Fitting a minibinder to an antibiotic biosynthesis monooxygenase

An aspartate sits at the edge of a nonpolar patch on our target, an antibiotic biosynthesis monooxygenase from Caldilineaceae. Facing it is a helical minibinder of 89 residues.

The target sequence: MYASIRKGAVNSESNIAEVVRAIETGAFPILRGIAGFESAYIVRGDNDTFVAISIFADRAAAEASNQLILDWLRQNLGPMLAGPPEVMVGQVMLQA

The starting binder: SIEEGLKGFSEEEQEDFYDLLKIMEINFNYVLKGLPESKKEKFIKDFGERAEKLVNEILNDKKLAQKYFDNQSGFAEYILDIALELAAQ

Co-folded model of the target and the binder:
């Protein structure tokens, strides 16, 4: 299992609730369409930050998903974000 | 054929190569779904031709293959850029 992780922030002139709704209706269908997709989470942090976590069966799917979602974010939410998200992929070593 | 081109690769390298094909398929499907129906046939043809050329380059150049095996994120970005460029034509 591999995790695709994206950490970003909504700019001060935008509403994080609108961003979350757009992710649910636009980005999640993209993730569900990737072979090996298992689950996805949007985590709200302090100061309009967020972390998006997606779980895939293999690393190739997790790596590709980051590029697809970055493209989707740029096309659909670019003005609402404080900048490009930080991204990583890692192996899930433990799950409780 | 892909199987003939992979005979010089280790079992681990062959798995890495199939990971690259999976990335190409994922990017292809993403861009295809975003296209109007009238553009899909041309995109399928154009991407298929470019993908075949790239696959042949990878199979015939172990240094190029290893570069992509070691950087799936960079390969995914490169393929997405190609797919989006073809879709805009």
């Amino acid at each position: 299992m591999y995790a695709s992780i994206r950490k970003g922030a909504v700019n001060s002139e935008s509403n994080i609730a609108e961003v979350v709704r757009a992710i649910e209706t636009g980005a999640f269908p993209i993730l569900r369409g990737i072979a090996g997709f298992e689950s996805a989470y949007i985590v709200r942090g302090d100061n309009d930050t967020f972390v998006a976590i997606s779980i895939f069966a293999d690393r190739a799917a997790a790596e590709a998903s980051n590029q697809l979602i970055l493209d989707w974010l740029r096309q659909n939410l670019g003005p609402m974000l404080a900048g490009p998200p930080e991204v990583m992929v890692g192996q899930v070593m433990l799950q409780a | 054929s892909i199987e003939e081109g992979l005979k010089g690769f280790s079992e681990e390298e062959q798995e890495d190569f199939y990971d690259l094909l999976k990335i190409m398929e994922i990017n292809f499907n993403y861009v295809l779904k975003g296209l109007p129906e009238s553009k899909k046939e041309k995109f399928i043809k154009d991407f298929g031709e470019r993908a075949e050329k790239l696959v042949n380059e990878i199979l015939n150049d172990k240094k190029l293959a290893q570069k992509y095996f070691d950087n799936q994120s960079g390969f995914a970005e490169y393929i997405l850029d190609i797919a989006l460029e073809l879709a805009a034509q």

Every structure and effect described here comes from a model's prediction, with nothing measured.

The binder's second helix lays Ile23, Ile26 and Tyr30 across the patch, and Tyr30 hydrogen bonds to that aspartate, target Asp71. Its fifth helix follows target Glu63, Gln67 and Asp71. We compare each variant with the template, the best design so far, and every swap is in the binder.

What happens if we shorten Glu77 to Asp in the fifth helix? Predicted binding is reduced. Both side chains rest against target Gln67, so the contacts leave the loss unexplained. The template stays as it is.

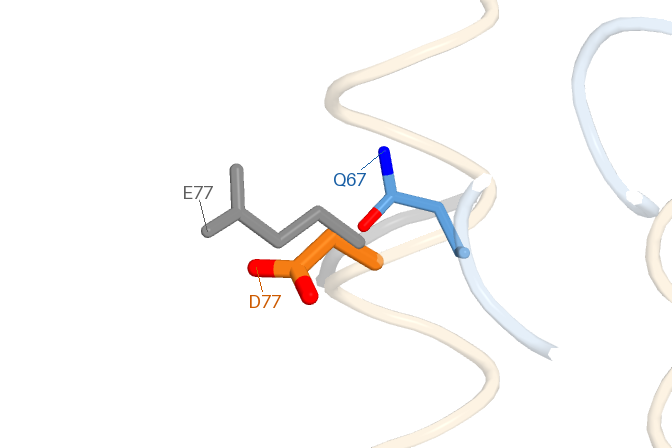
Glu77 to Asp beside target Gln67, with the old side chain gray, the new one orange and target residues blue. In every panel, a dashed line is a polar contact in that particular model; the text goes by what most predictions agree on, which may be fewer bonds.

How about Gln72 to Tyr with Leu84 to Lys, on the same helix? The pair is predicted to stabilize the complex. The tyrosine keeps glutamine's contact with target Glu63 and also reaches Arg59. Where leucine only grazes target Asp71, lysine forms a salt bridge. Either the broad ring or the complementary charge could be responsible, and both enter the template.

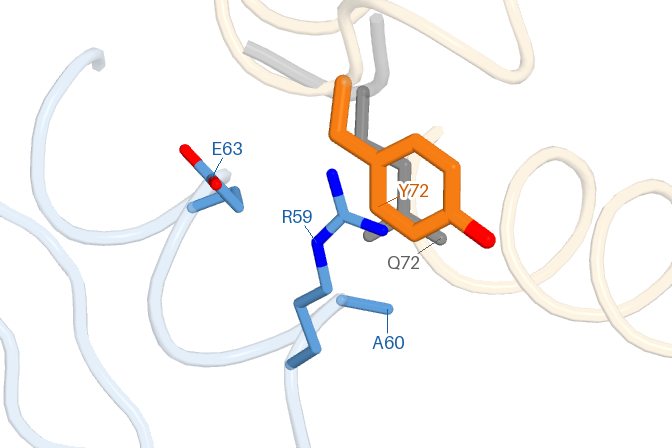
Gln72 to Tyr, with target Arg59, Ala60 and Glu63.

What does Asn27 to Ala do in the second helix? Predicted binding is improved. Neither residue has much contact with the target, but binder Ile26 now meets target Leu68, Tyr30 leans on target Asp71, and Tyr72 reaches target Ala60, although Leu80 leaves target Leu68. The smaller side chain may let its neighbors settle closer. Ala27 joins Tyr72 and Lys84 in the template.

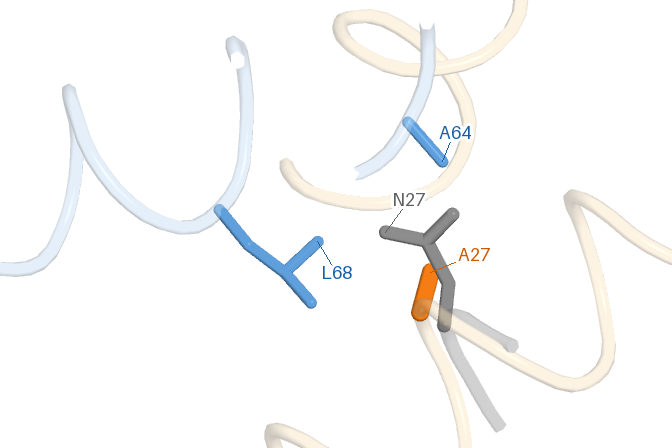
Asn27 to Ala, near target Ala64 and Leu68.

Suppose we change Leu80 to Gln in the fifth helix? By the model, this variant is much less likely to bind. Leucine lies against target Asp71, whereas glutamine contacts target Gln67 and Leu68 and hydrogen bonds to their backbone. Binder Ala76 also loses target Ala64. The new bonds probably fail to repay the cost of taking an amide out of water.

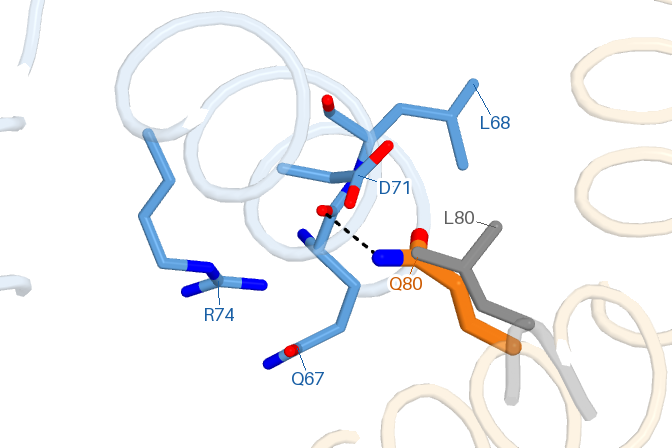
Leu80 to Gln among target Gln67, Leu68, Asp71 and Arg74.

What follows from Tyr30 to Phe together with Phe69 to Glu? They are predicted to destabilize the complex severely. Phe30 still touches target Ile30 and Leu68, but has no hydroxyl to offer Asp71. In the fourth helix, position 69 goes from no steady target contact to brushing target Arg59. The missing hydrogen bond is a plausible cause, though we cannot separate the swaps.

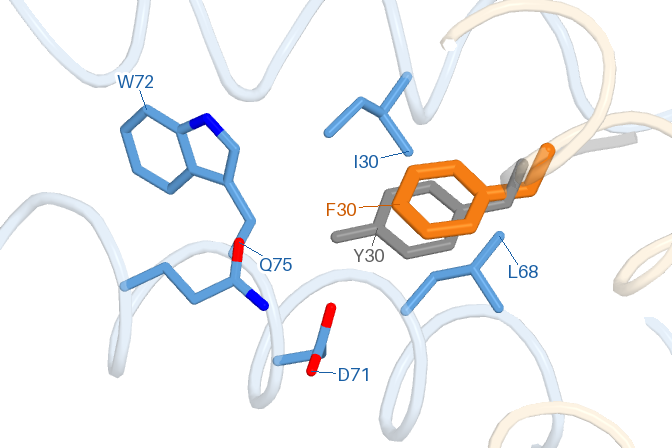
Tyr30 to Phe, facing target Ile30, Leu68 and Asp71.

And Ala76 to Gly, in the fifth helix? Predicted binding is reduced. Alanine's methyl sits against target Ala64 and Gln67, while glycine scarcely reaches Gln67. The swap probably leaves a small gap, and glycine's flexibility may also loosen the helix.

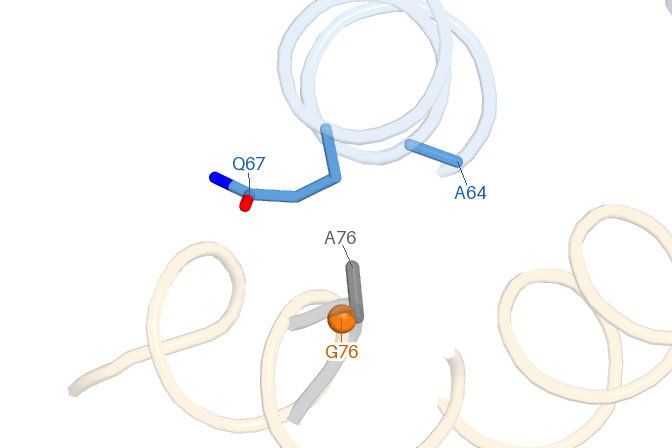
Ala76 to Gly, opposite target Ala64 and Gln67.

What would you expect from Tyr30 to Trp with Tyr72 to Glu? Predicted binding falls sharply. Tryptophan covers target Ile30 and Leu68 but gives up the bond to Asp71. Glu72 gains a salt bridge to target Arg59, yet loses target Ala60 and brings its negative charge near target Glu63. Repulsion may offset the attraction there, and either swap could be costly.

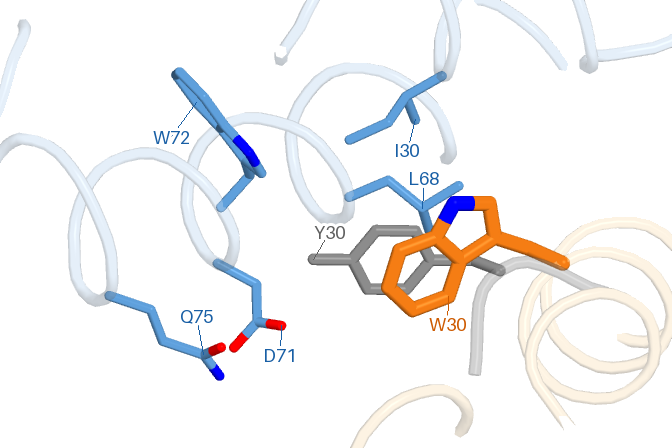
Tyr30 to Trp, with target Ile30, Leu68 and Asp71.

How does the second helix take Ile23 to Leu? This swap is predicted to destabilize the complex greatly. Both isomers contact target Ala60 and Ala64, and the visible loss is elsewhere, between binder Ala76 and target Ala64. That hardly explains so large an effect, but isoleucine's branching may fit these small alanines more snugly.

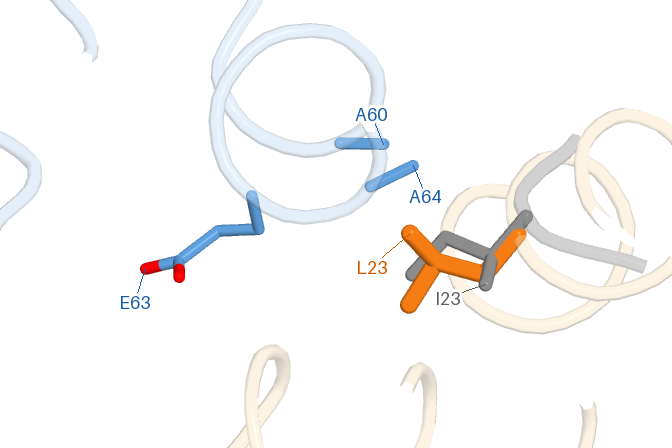
Ile23 to Leu, over target Ala60, Glu63 and Ala64.

What if Tyr30 to Arg accompanies Tyr72 to Glu? The variant is far less likely to bind, by the model, which cannot place it reliably on the target. We therefore have no new contacts to interpret. Charged side chains presumably substitute poorly for rings that cover target Ile30 and Leu68 at one end of the site and Arg59, Ala60 and Glu63 at the other.

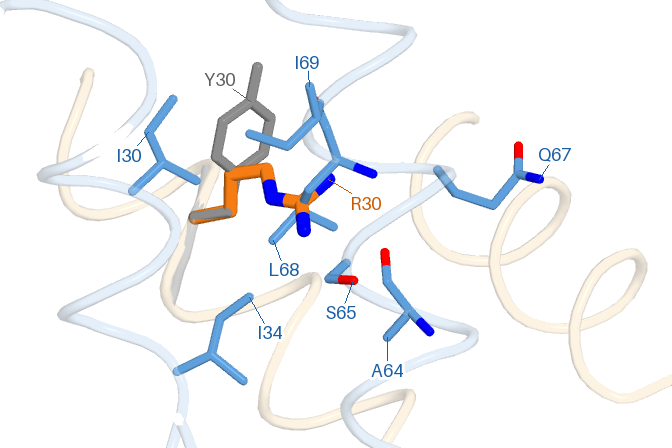
Tyr30 to Arg, laid onto the template's pose near target Ile30, Ile34 and Leu68.

Where does Ala27 to Asn with Tyr72 to Met take us? Predicted binding is greatly reduced. Methionine keeps target Arg59 and Glu63 but loses Ala60, while Asn27 again grazes target Ala64 and Leu68. Binder Ile26 parts from target Leu68, and Tyr30 from target Asp71. The contacts gained with Ala27 are thus undone, suggesting that asparagine gets in the way, though methionine may share the blame.

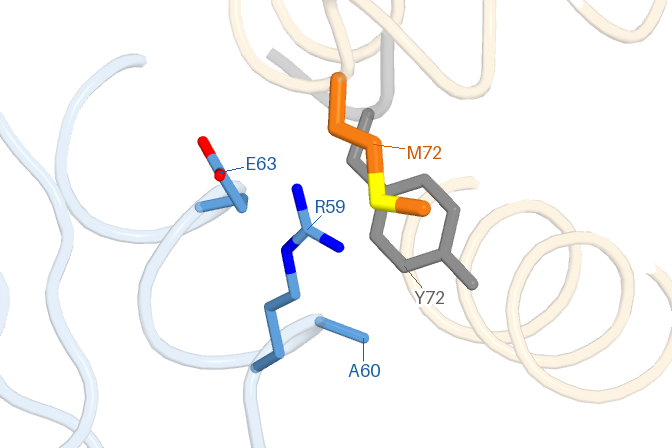
Tyr72 to Met, beside target Arg59, Ala60 and Glu63.

What about Phe69 to Asp, Ser73 to Lys and Lys84 to Tyr at once? The combination is predicted to destabilize the complex. Position 69 still has no steady target partner, and Lys73 touches target Gln67 without serine's hydrogen bond. Tyr84 trades the salt bridge for hydrogen bonds to target Asp71 and Gln75. Those trades may be unfavorable, but none is tested alone.

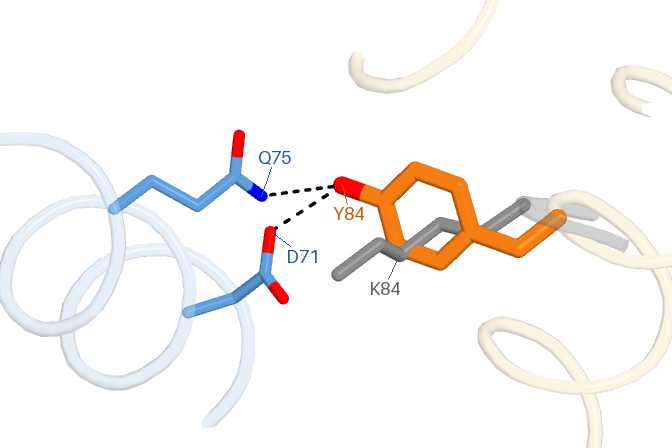
Lys84 to Tyr, with target Asp71 and Gln75.

How do Ile26 to Ala and Tyr30 to Trp fare together? Predicted binding drops steeply, and no dependable arrangement of the complex emerges. In the template, Ile26 spans target Ile34, Ala61, Ala64 and Leu68. A methyl probably cannot fill that space, and tryptophan lacks the hydroxyl that Tyr30 offers target Asp71.

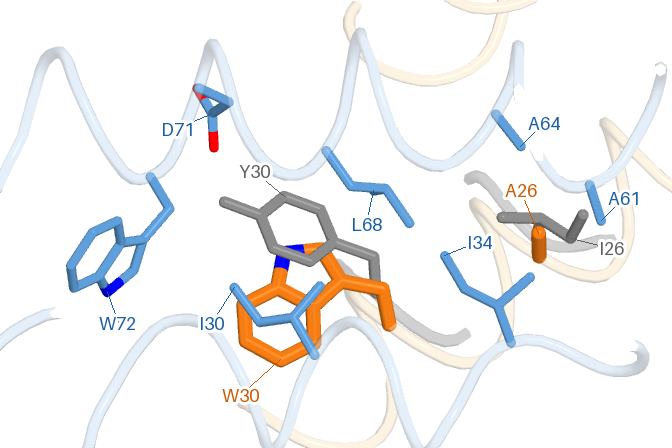
Ile26 to Ala and Tyr30 to Trp, with target Ile30, Ile34, Ala64 and Leu68.

What comes of enlarging Ala76 to Leu? The model makes this variant much less likely to bind. Leucine keeps alanine's partners, target Ala64 and Gln67, but the second helix suffers: Ile23 loses target Ala64, Ile26 loses target Leu68, and Tyr30 loses its bond to target Asp71. The bulk seems to wedge the surfaces apart. Taken with glycine, this suggests a space sized for a methyl.

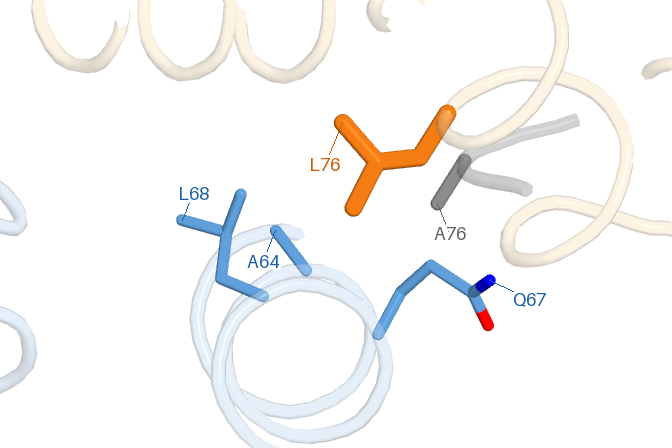
Ala76 to Leu, against target Ala64, Gln67 and Leu68.

What of Tyr72 to His, Ser73 to Glu and Lys84 to Phe? Together they are predicted to destabilize the complex strongly. His72 hydrogen bonds to target Glu63 but leaves Arg59 and Ala60. Glu73 only skims target Gln67 and its surroundings, and Phe84 finds no steady partner. Binder Tyr30 also loses its hydrogen bond, so leaving target Asp71 without these polar partners may contribute.

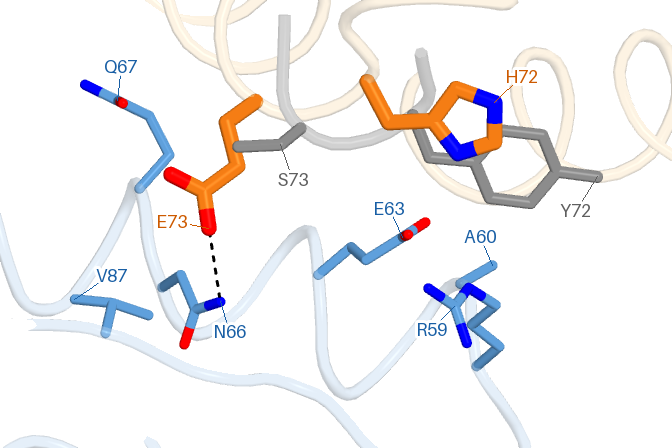
Tyr72 to His and Ser73 to Glu, near target Arg59, Glu63 and Gln67.

What do Asp19 to Thr, Lys22 to Ala and Glu49 to Lys produce? Predicted binding is reduced. On the second helix, Thr19 keeps the contact with target Ala60, but Ala22 forfeits lysine's salt bridge to target Asp58. Position 49, on the third helix, has no steady target contact either way. The lost bridge is a reasonable suspect, alongside contacts lost by binder Ile23, Ile26 and Tyr30.

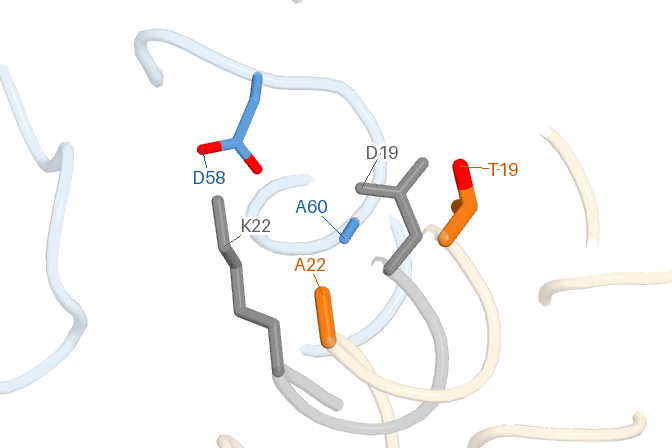
Lys22 to Ala and Asp19 to Thr, beside target Asp58 and Ala60.

Suppose we combine Ile23 to Ala, Phe69 to Leu and Leu80 to Val? Binding becomes far less likely, by the model, and the binder's placement is too uncertain to read. Shrinking Ile23 and Leu80 plausibly strips nonpolar surface from both contact helices. Phe69 has no steady target contact in the template, though it might support the binder's fold.

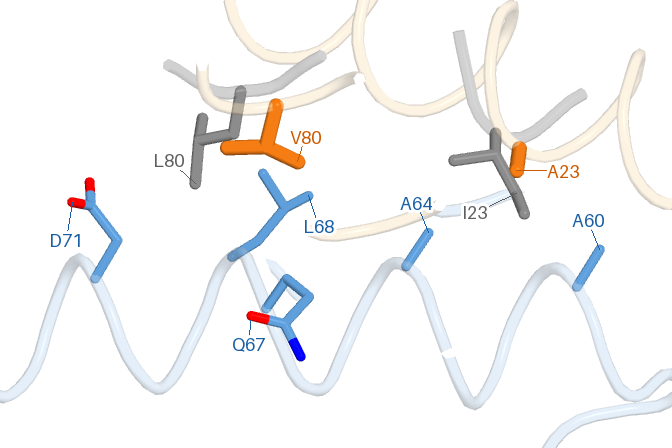
Leu80 to Val and Ile23 to Ala, with target Ala60, Ala64, Leu68 and Asp71.

How does Ile23 to Leu behave alongside Ala76 to Asp? Predicted binding is heavily reduced. Leu23 retains target Ala60 and Ala64, while Asp76 touches target Gln67 but loses Ala64. A carboxylate probably suits this tight spot poorly, but Leu23 is already damaging alone, so aspartate's share is unclear.

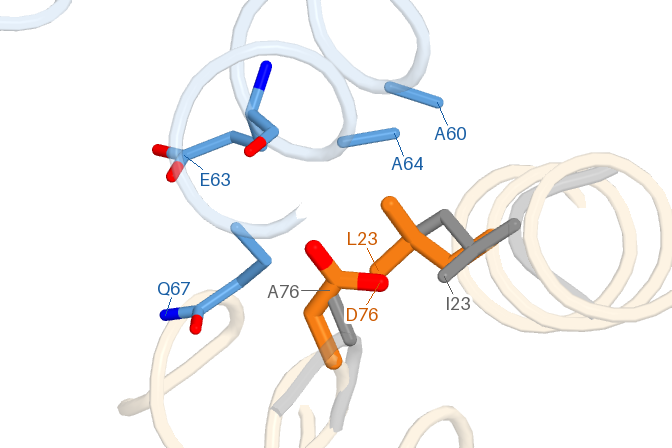
Ile23 to Leu and Ala76 to Asp, facing target Ala60, Ala64 and Gln67.

What happens with Glu77 to Asp, Leu80 to Ile and Lys84 to His? These swaps are predicted to stabilize the complex, and all enter the template. Ile80 keeps target Asp71 and adds Gln67 and Leu68. His84 replaces the salt bridge with hydrogen bonds to target Asp71 and Gln75, and Asp77 stays against target Gln67. Since Asp77 alone is unfavorable in the starting binder, the gain may come from isoleucine's wider nonpolar contact or histidine's fit, though neither is isolated.

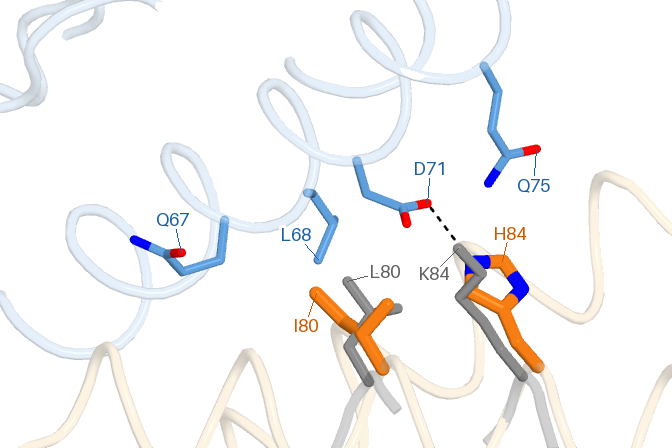
Lys84 to His and Leu80 to Ile, with target Gln67, Leu68, Asp71 and Gln75.

This variant is the best overall, with predicted binding much improved over the start. It carries Ala27, Tyr72, Asp77, Ile80 and His84, and the model is confident of its interface.

The final sequence: SIEEGLKGFSEEEQEDFYDLLKIMEIAFNYVLKGLPESKKEKFIKDFGERAEKLVNEILNDKKLAQKYFDNYSGFADYIIDIAHELAAQ

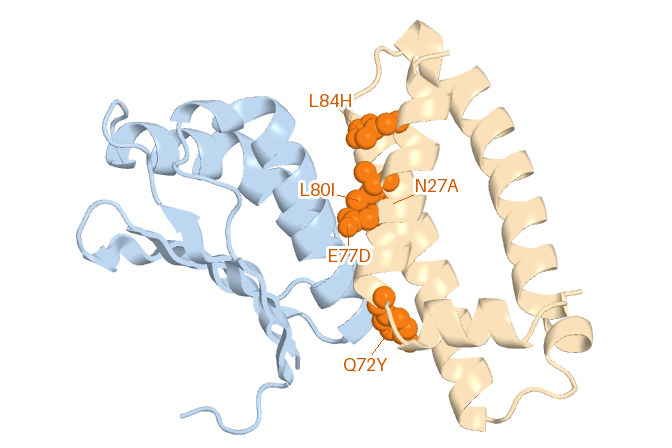
The whole final complex, target pale blue and binder pale orange, with side chains that differ from the start as orange spheres.

So what does this target want? On the binder's second helix, the predictions favor Ile23 and Ile26 over the nonpolar patch, a small Ala27 beside them, and Tyr30, whose ring covers target Ile30 and Leu68 while its hydroxyl reaches Asp71. Lys22 supplies a charge to match target Asp58. On the fifth helix they favor alanine at 76 and, on the evidence of combined swaps, tyrosine at 72, a branched nonpolar residue such as isoleucine at 80, and histidine or lysine at 84 to engage target Asp71.

The predictions argue against leucine at 23, glycine or bulk at 76, and glutamine at 80. Every variant that replaces Tyr30 or Tyr72 also fares much worse, though always in company with other swaps.